# Side-chain requirements of a minibinder against phosphopantetheine adenylyltransferase

The site addressed on phosphopantetheine adenylyltransferase from *Acidovorax ebreus* posed a problem of mixed chemistry. Its helices presented aliphatic and aromatic side chains beside acidic ones, while its loops offered backbone amides, histidine and basic groups. A binder had to cover the nonpolar surface without leaving the neighbouring polar groups deprived of both water and partners.

Target sequence: MAHVLAVYPGTFDPITLGHEDLVRRAARLFDRVIVAVAIAHHKKTLFSLDERMEMARQALADCPQVQVESFEGLVTEFTAARGGTAMVRGLRSGTDFDYEFQLAGMNRALVPGVETVFLTPASQYQFISSTLVREIGTLGGDVAQFVSPGVHERLLHKLGRTAAA

Starting sequence of the 77-residue helical minibinder: SKLYGMNKKQFFDWLEENYPEIEKFAEVYGEDFADQILQLMYHFLLKIKREAKGMEEFDREMEIVLGQLRNFLALLQ

Structure prediction before any mutation:
């Protein structure tokens, strides 16, 4: 019927198994998915843009419907510029919904041709975030269960750590 | 008035200084979500700069948009 391009935006610093789960779920619903990695960020990132892009491409290399692009500015305008009609957001809990509902409404007012679609993660990924991964990793904790093996290696290298035996 | 001359970085710095709840929001709900709020605010700054018929109207329209930001951030409790 219609070929739908969806955009999944984020900083992905780094991409986590929670992000990968949502992208794979989106790929079942949409014909193409762009993982849109933010270029401009008001906060310093652990990984460079190139590193974040590379990790996302590697993590999702087995998904032919997925491509990775960088973006700056409003994601809804980026989506429209690519001919996309959907933005995918993850909802981890009911408390996230109030804020996501407001953002979705504002984005629709801005670009009416782009809708926000909410997906929930599998339960084992519900509490994973890049912030948690960076915080636990920086404190010396084990984050292997939250990221793909390639991302884990890059994270340990960036933090100056060797894999614990 | 002062907002009228700001570029994106100056405006984001000003917002974070005057609405420190944005930092707390980013920590709880994600950096990318907070960034999109900042980008929306800048979009409205540019729109109001383009459309306002003088500084008085600019200030009034910006106060309306800033009021909406305050209301949104108040949901943090």
């Amino acid at each position: 019927m219609a070929h739908v391009l969806a955009v999944y935006p984020g900083t992905f610093d780094p991409i986590t198994l929670g992000h990968e789960d949502l992208v794979r779920r989106a790929a079942r619903l949409f014909d193409r998915v762009i993982v849109a990695v933010a270029i401009a960020h008001h906060k310093k990132t652990l990984f460079s843009l190139d590193e974040r892009m590379e990790m996302a491409r590697q993590a999702l290399a087995d998904c032919p419907q997925v491509q990775v692009e960088s973006f700056e500015g409003l994601v809804t305008e980026f989506t429209a510029a690519r001919g996309g009609t959907a933005m995918v957001r993850g909802l981890r809990s009911g408390t996230d919904f109030d804020y996501e509902f407001q953002l979705a409404g504002m984005n629709r007012a801005l670009v009416p041709g782009v809708e926000t679609v909410f997906l929930t993660p599998a339960s084992q990924y519900q509490f994973i975030s890049s912030t948690l991964v960076r915080e636990i990793g920086t404190l010396g904790g084990d984050v292997a269960q939250f990221v793909s093996p390639g991302v884990h290696e890059r994270l340990l290298h960036k933090l100056g750590r060797t894999a614990a035996a | 008035s002062k907002l009228y001359g700001m570029n994106k970085k100056q405006f984001f710095d000003w917002l974070e200084e005057n609405y420190p709840e944005i930092e707390k929001f980013a920590e709880v709900y994600g950096e990318d979500f907070a960034d999109q709020i900042l980008q929306l605010m800048y979009h409205f700054l540019l729109k109001i700069k383009r459309e306002a018929k003088g500084m008085e109207e600019f200030d009034r329209e910006m106060e309306i948009v800033l009021g909406q930001l305050r209301n949104f951030l108040a949901l943090l409790q």

All structures and binding outcomes described here were predicted by computation, and none came from an experiment. Each variant was made from the running best and compared with it.

## The polar contacts with the target's loops

The first variant, D32R, was predicted to bind worse than the starting design. Asp32, on binder helix 3, had rested against target Gly10 and formed a salt bridge with target Arg89. Reversing its charge plausibly replaced attraction with repulsion, although the variant could not be placed reliably on the target.

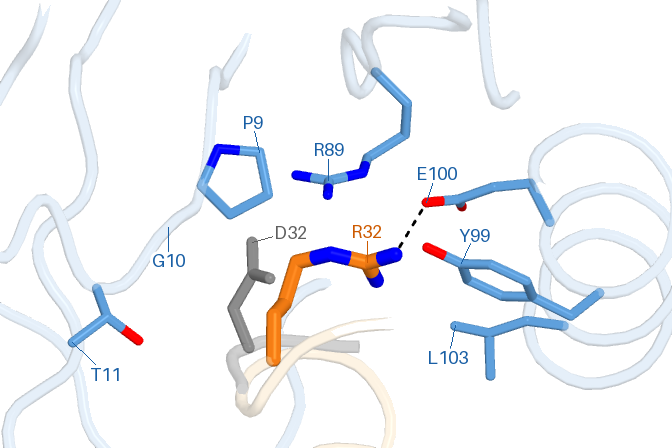
The D32R mutation near target Gly10, Thr11 and Arg89, with the old side chain in gray, the new one in orange and target residues in blue. Dashes in these pictures mark polar contacts in a single prediction; the discussion ignores those that don't recur across predictions.

Predicted affinity also decreased when F25L was combined with D32G. Phe25, on binder helix 2, had lain against target Tyr99, so the pair removed an aromatic contact as well as the carboxylate at position 32. Glycine also tends to destabilize helices. No dependable binding geometry emerged, and the cost could not be divided between the mutations.

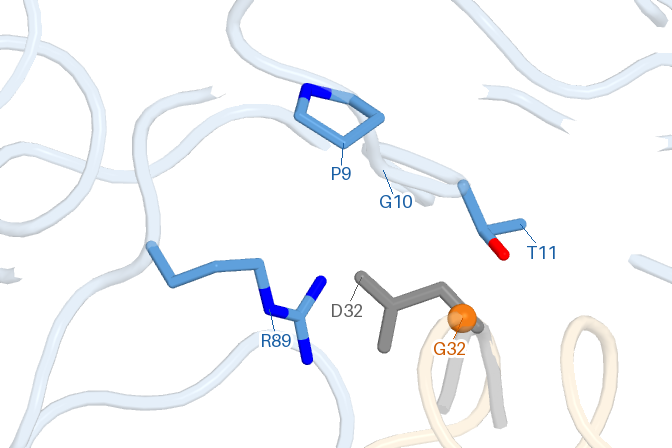
The D32G mutation beside target Pro9, Gly10, Thr11 and Arg89.

F12K was expected to give a weaker binder. Phe12, on binder helix 1, only grazed target His42, and the variant's placement was uncertain, so contacts did not explain the result. The ring may have mattered more for packing within the binder, a role for which charged lysine is poorly suited.

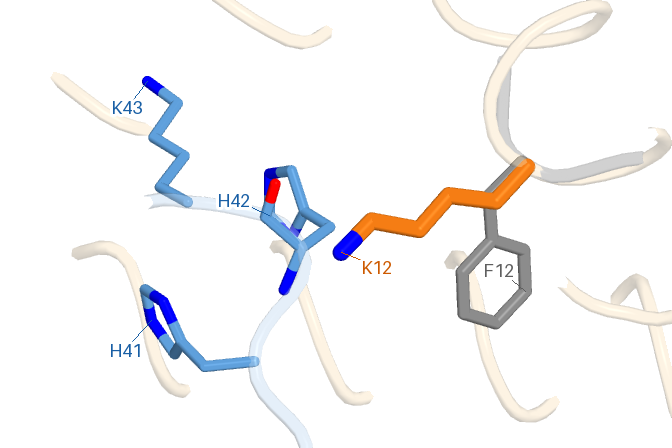
The F12K variant laid onto the earlier design's pose, near target His41, His42 and Lys43.

Together, Q36S and Q39N were computed to be unfavorable. On binder helix 3, Gln36 had hydrogen-bonded to the backbone of target Gly73 and Val75, while Gln39 had lain across target Gly73 and Leu74. Both replacements were polar but shorter, suggesting a loss of reach, though the complex was too uncertain to confirm this or to implicate either one.

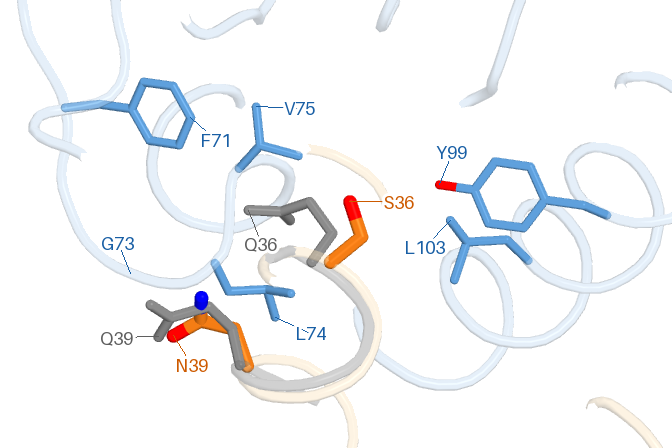
The Q36S and Q39N mutations facing target Gly73, Leu74 and Val75.

## The helical face and its margins

F72W left predicted affinity essentially unchanged and was not retained. Phe72, on binder helix 4, had contacted target Tyr99 and Gln102. Tryptophan stayed against Gln102, added a hydrogen bond to it and reached target Met106, but no longer met Tyr99. Binder Tyr29 also lost contact with target Asp96, and the gains and losses apparently cancelled.

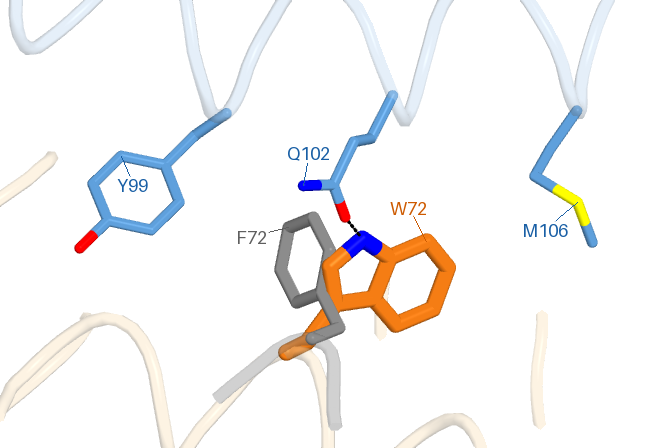
The F72W mutation among target Tyr99, Gln102 and Met106.

The H43D variant was predicted to bind worse. His43, on binder helix 3, had rested on target Leu74 and Leu110. No reliable complex was obtained, but a short, strongly hydrated carboxylate would be a poor partner for leucines and might be repelled by nearby target Glu77.

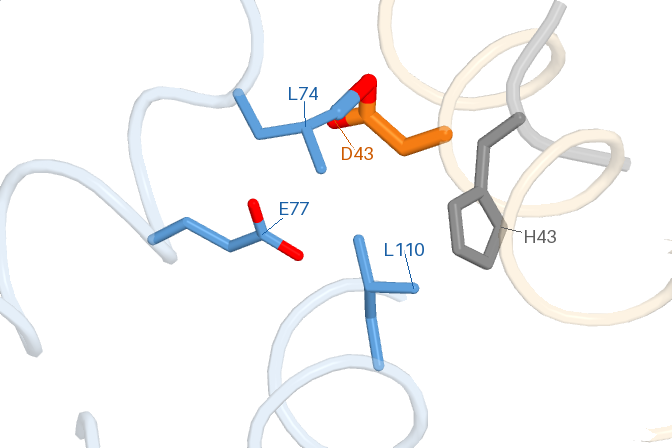
The H43D mutation near target Leu74, Glu77 and Leu110.

With L38H, predicted affinity decreased. Leu38, also on binder helix 3, had supplied a nonpolar surface for the ring of target His42. A more polar imidazole may have served that purpose less well, although the variant's own contacts could not be established.

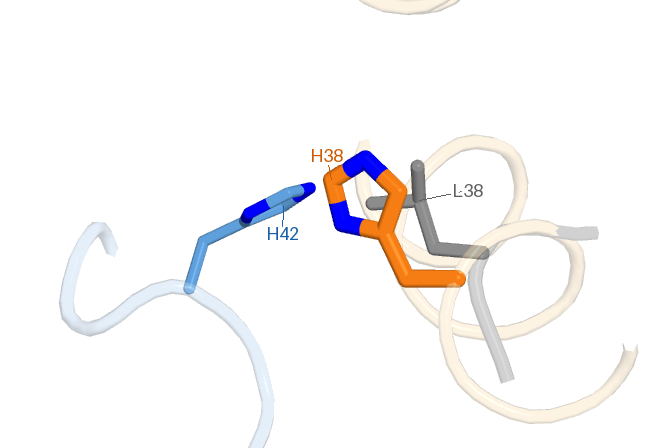
The L38H mutation beside target His42.

The combination of F25I and L75F was expected to be a weaker binder. Binder Phe25 and Leu75 had both touched target Tyr99, and the backbone of Leu75, on helix 4, had hydrogen-bonded to it. Reshaping both side chains may have disturbed the fit around the tyrosine, but there was no trustworthy model, and neither mutation was tested alone.

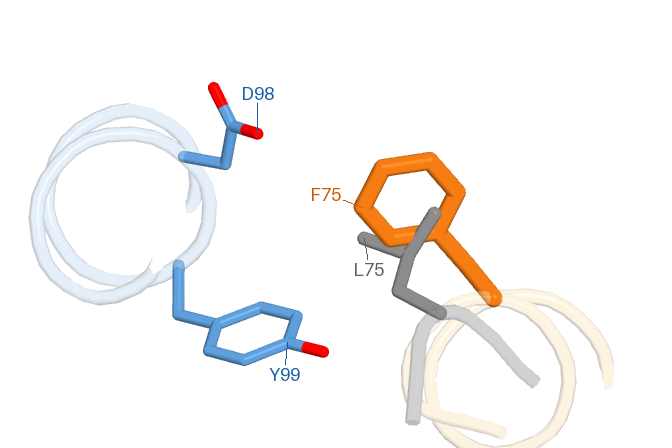
The L75F mutation next to target Asp98 and Tyr99.

L40V was predicted to bind far better and replaced the starting design as the running best. Leu40, on binder helix 3, had contacted target Leu74 and Met106, whereas valine contacted Met106 and Leu110. Further along the helix, binder His43 now met target Glu77 and hydrogen-bonded to it, and binder Phe44 reached target Ala109. The smaller, still hydrophobic side chain probably let the helix settle into a better position, so that its neighbours gained contacts.

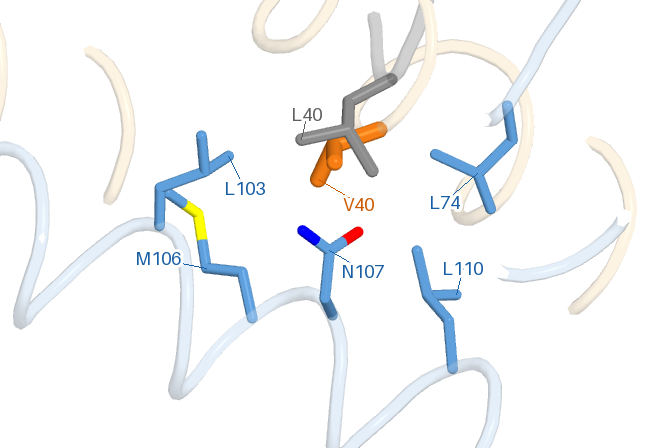
The L40V mutation facing target Leu74, Leu103, Met106 and Leu110.

On this background, F72I increased predicted affinity and was carried forward. Binder Phe72 had by then been touching target Tyr99, Gln102 and Met106, and isoleucine kept only Gln102. However, binder Val40, Gln68 and Leu75 gained contacts with target Leu103, Met106 and Asp98, respectively. Binder His43 lost its packing against Glu77, and binder Leu76 its backbone hydrogen bond to Tyr99. Given the earlier neutral result with tryptophan, large rings appeared tolerable here, while a compact aliphatic group may have allowed a better overall fit.

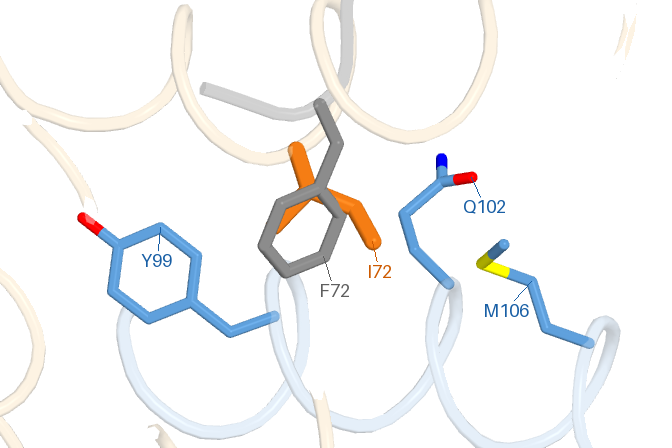
The F72I mutation with target Tyr99, Gln102 and Met106.

## The His42 loop and the surroundings of Tyr99 on the target

D35F was computed to be strongly unfavorable. Asp35, on binder helix 3, had made only marginal contact with target His42, whereas phenylalanine packed against it. That added contact did not explain the outcome. One possibility was that a bulky nonpolar ring suited this polar loop, which also carried target Lys43, much less well than a carboxylate.

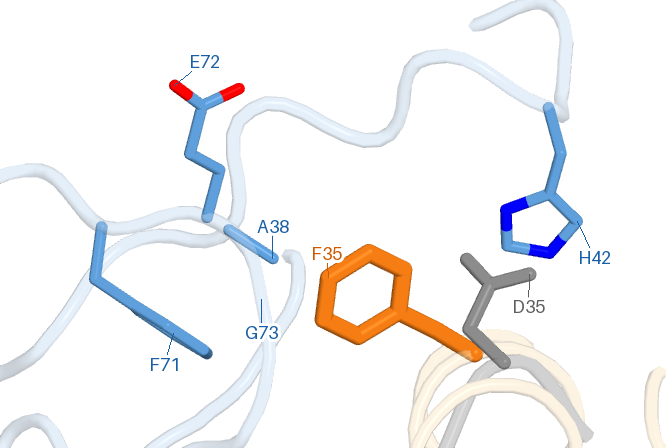
The D35F mutation near target His42, Phe71, Glu72 and Gly73.

Y29M was expected to make a stronger binder, and the variant became the running best. Tyr29, on binder helix 2, had touched only target Tyr99 at this stage. Methionine kept that contact and added target Asp96 and Glu100, although binder Val40 and Gln68 lost their recently acquired contacts. A flexible, unbranched chain probably followed the target helix more closely than a rigid ring could.

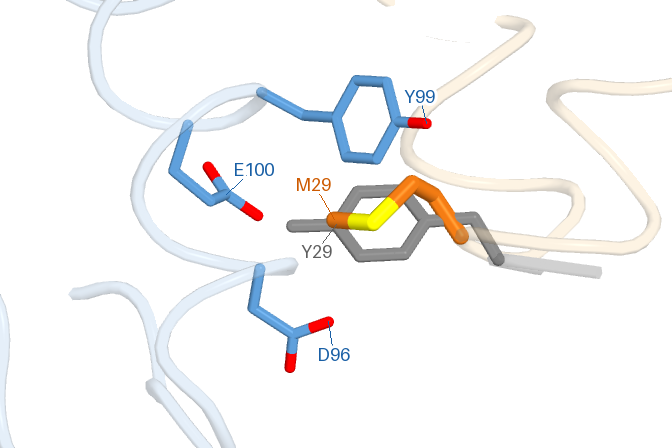
The Y29M mutation against target Asp96, Tyr99 and Glu100.

Predicted affinity increased with F25L and Q39E, and both were kept. Each binder residue retained its predecessor's partners, with Leu25 against target Tyr99 and Glu39 against target Gly73 and Leu74. Elsewhere, binder Asp35 formed a salt bridge with target Lys43, binder Ile37 met target Leu103, and the backbone of binder Leu76 regained its hydrogen bond to Tyr99. Neither mutation could be credited alone. The result did show that Leu25 could be accommodated, hinting that D32G had been the liability in the earlier pair, though the backgrounds differed.

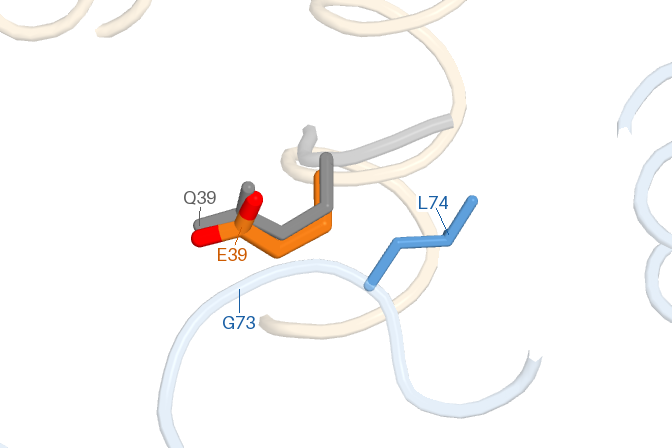
The Q39E mutation alongside target Gly73 and Leu74.

The F33V variant was predicted to bind worse. Phe33, on binder helix 3, had packed against target Tyr99, Glu100 and Leu103, while valine only brushed Arg89, Glu100 and Leu103. Binder Met29 lost contact with Glu100 and binder Asp35 its packing against His42, although binder Gln68 returned to Met106. Valine was presumably too short to fill the space left by the ring.

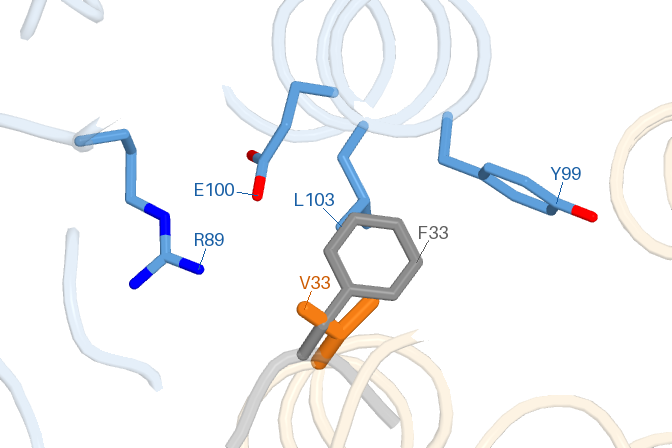
The F33V mutation among target Arg89, Tyr99, Glu100 and Leu103.

## The charged rim and the flanking binder helices

D32Y was computed to be roughly neutral and was not adopted. In the running best, binder Asp32 touched target Gly10, hydrogen-bonded to the side chain and backbone of Thr11, and paired with Lys43. Tyrosine instead spread over target Pro9, Gly10, Phe71, Val75 and Arg89, with its own backbone bonded to Thr11. Binder Glu31 and Asp35 lost their salt bridges to Lys43 as binder Glu23 gained one, and Asp35 shifted its hydrogen bond from target His42 to the backbone of His41. Broader packing seemed to offset the lost polar interactions, so an acid was not indispensable at position 32.

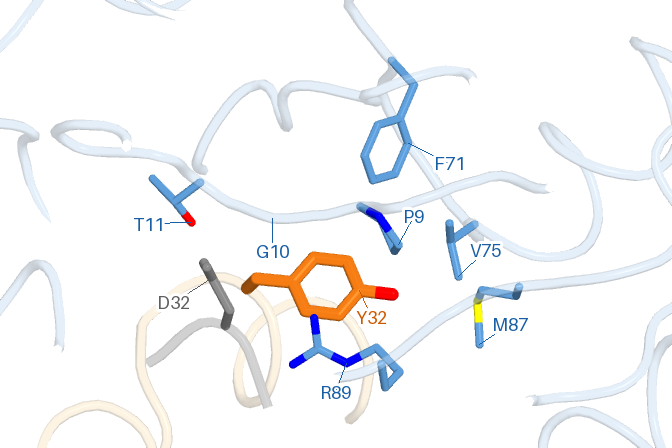
The D32Y mutation surrounded by target Pro9, Gly10, Thr11, Phe71, Val75 and Arg89.

A variant carrying E39D and Q68R was predicted to bind about as well as the running best, which stayed in place. The shorter binder Asp39 kept target Gly73 but lost Leu74, while Arg68, on binder helix 4, lay against target Met106, which glutamine had scarcely reached. The hydrogen bonds from binder Gln36 to the target backbone and from binder His43 to Glu77 disappeared. The new packing may have compensated, but the separate effects remained unresolved.

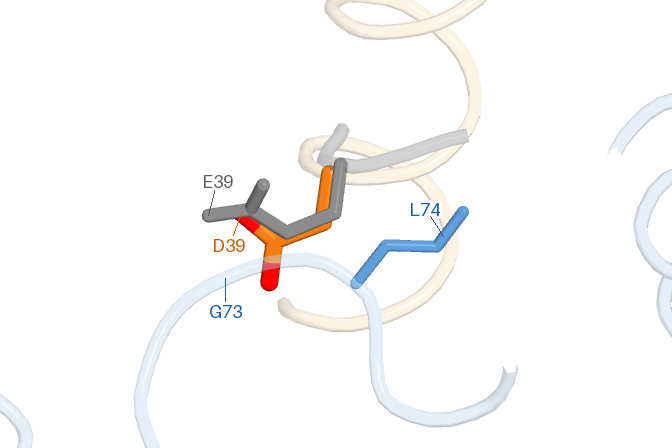
The E39D mutation beside target Gly73 and Leu74.

E31K with L76F caused a large decrease in predicted affinity. Glu31, on binder helix 3, had formed a salt bridge with target Lys43, and lysine put a like charge against that residue. On binder helix 4, Phe76 still touched target Tyr99 but lacked the backbone hydrogen bond made by Leu76. Binder Asp32 also lost its contact with Gly10 and its bond to the Thr11 backbone, and binder Asp35 its packing against His42. Charge reversal was a plausible cause, although a contribution from L76F could not be excluded.

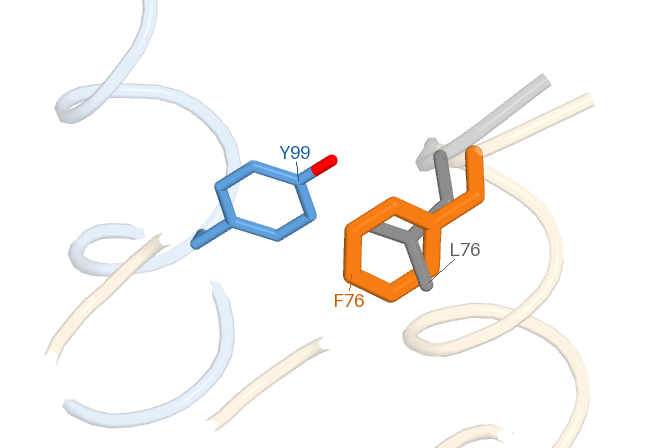
The L76F mutation next to target Tyr99.

M29F was expected to yield a much weaker binder. Binder Phe29 contacted target Thr95 and Tyr99, giving up methionine's contacts with Asp96 and Glu100. Binder Ile72 gained Tyr99, but binder Gln36 lost its hydrogen bonds to the target backbone. Those bonds had also vanished in the neutral E39D and Q68R variant, so their loss alone was an unlikely explanation. Since methionine outperformed both tyrosine and phenylalanine, a rigid ring probably fitted this position poorly.

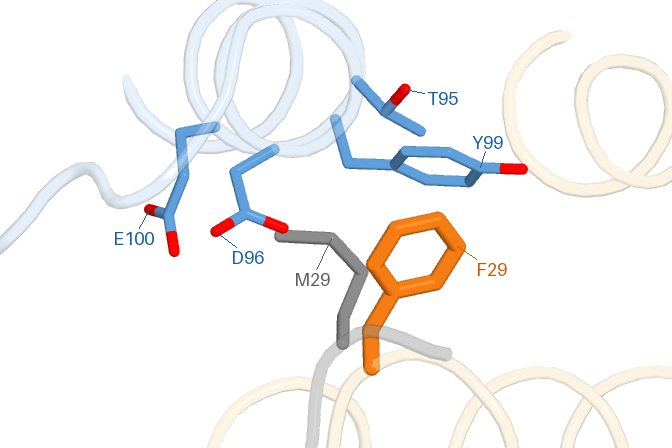
The M29F mutation near target Thr95, Asp96, Tyr99 and Glu100.

## The interface as a whole

The best design overall carried F25L, Y29M, Q39E, L40V and F72I. It was predicted to bind far better than the starting design, and its interface was modelled with confidence.

Final sequence: SKLYGMNKKQFFDWLEENYPEIEKLAEVMGEDFADQILEVMYHFLLKIKREAKGMEEFDREMEIVLGQLRNILALLQ

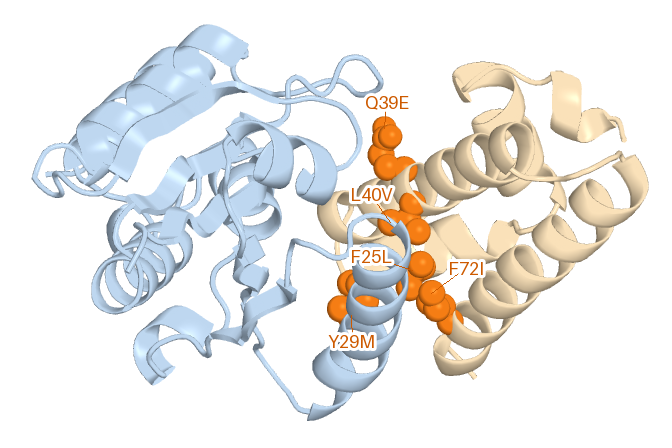
The whole final complex, with the target in pale blue, the binder in pale orange and side chains that differ from the start as orange spheres.

The predictions favored a binder that laid helix 3 across the site while helices 2 and 4 enclosed target Tyr99 with Leu25, Val28, Met29, Leu75 and Leu76. Hydrophobic size had to be matched position by position. Compact side chains were preferred at binder position 40, against target Met106 and Leu110, and at 72, against Gln102. Position 33 favored a large ring over valine, whereas position 29 favored flexible methionine over either ring tried.

Among the polar contacts, the favored design set binder Glu31, Asp32 and Asp35 around target Lys43, Gln36 and Glu39 along the target segment from Gly73 to Val75, and His43 against Leu74 and Leu110 within reach of Glu77. The predictions argued against arginine at binder position 32, phenylalanine at 35, aspartate at 43, and the polar replacements tried for Phe12 and Leu38. On the weaker evidence of paired mutations, they also discouraged lysine at 31, glycine at 32, shortening 36 and 39 together, and phenylalanine at 75 or 76.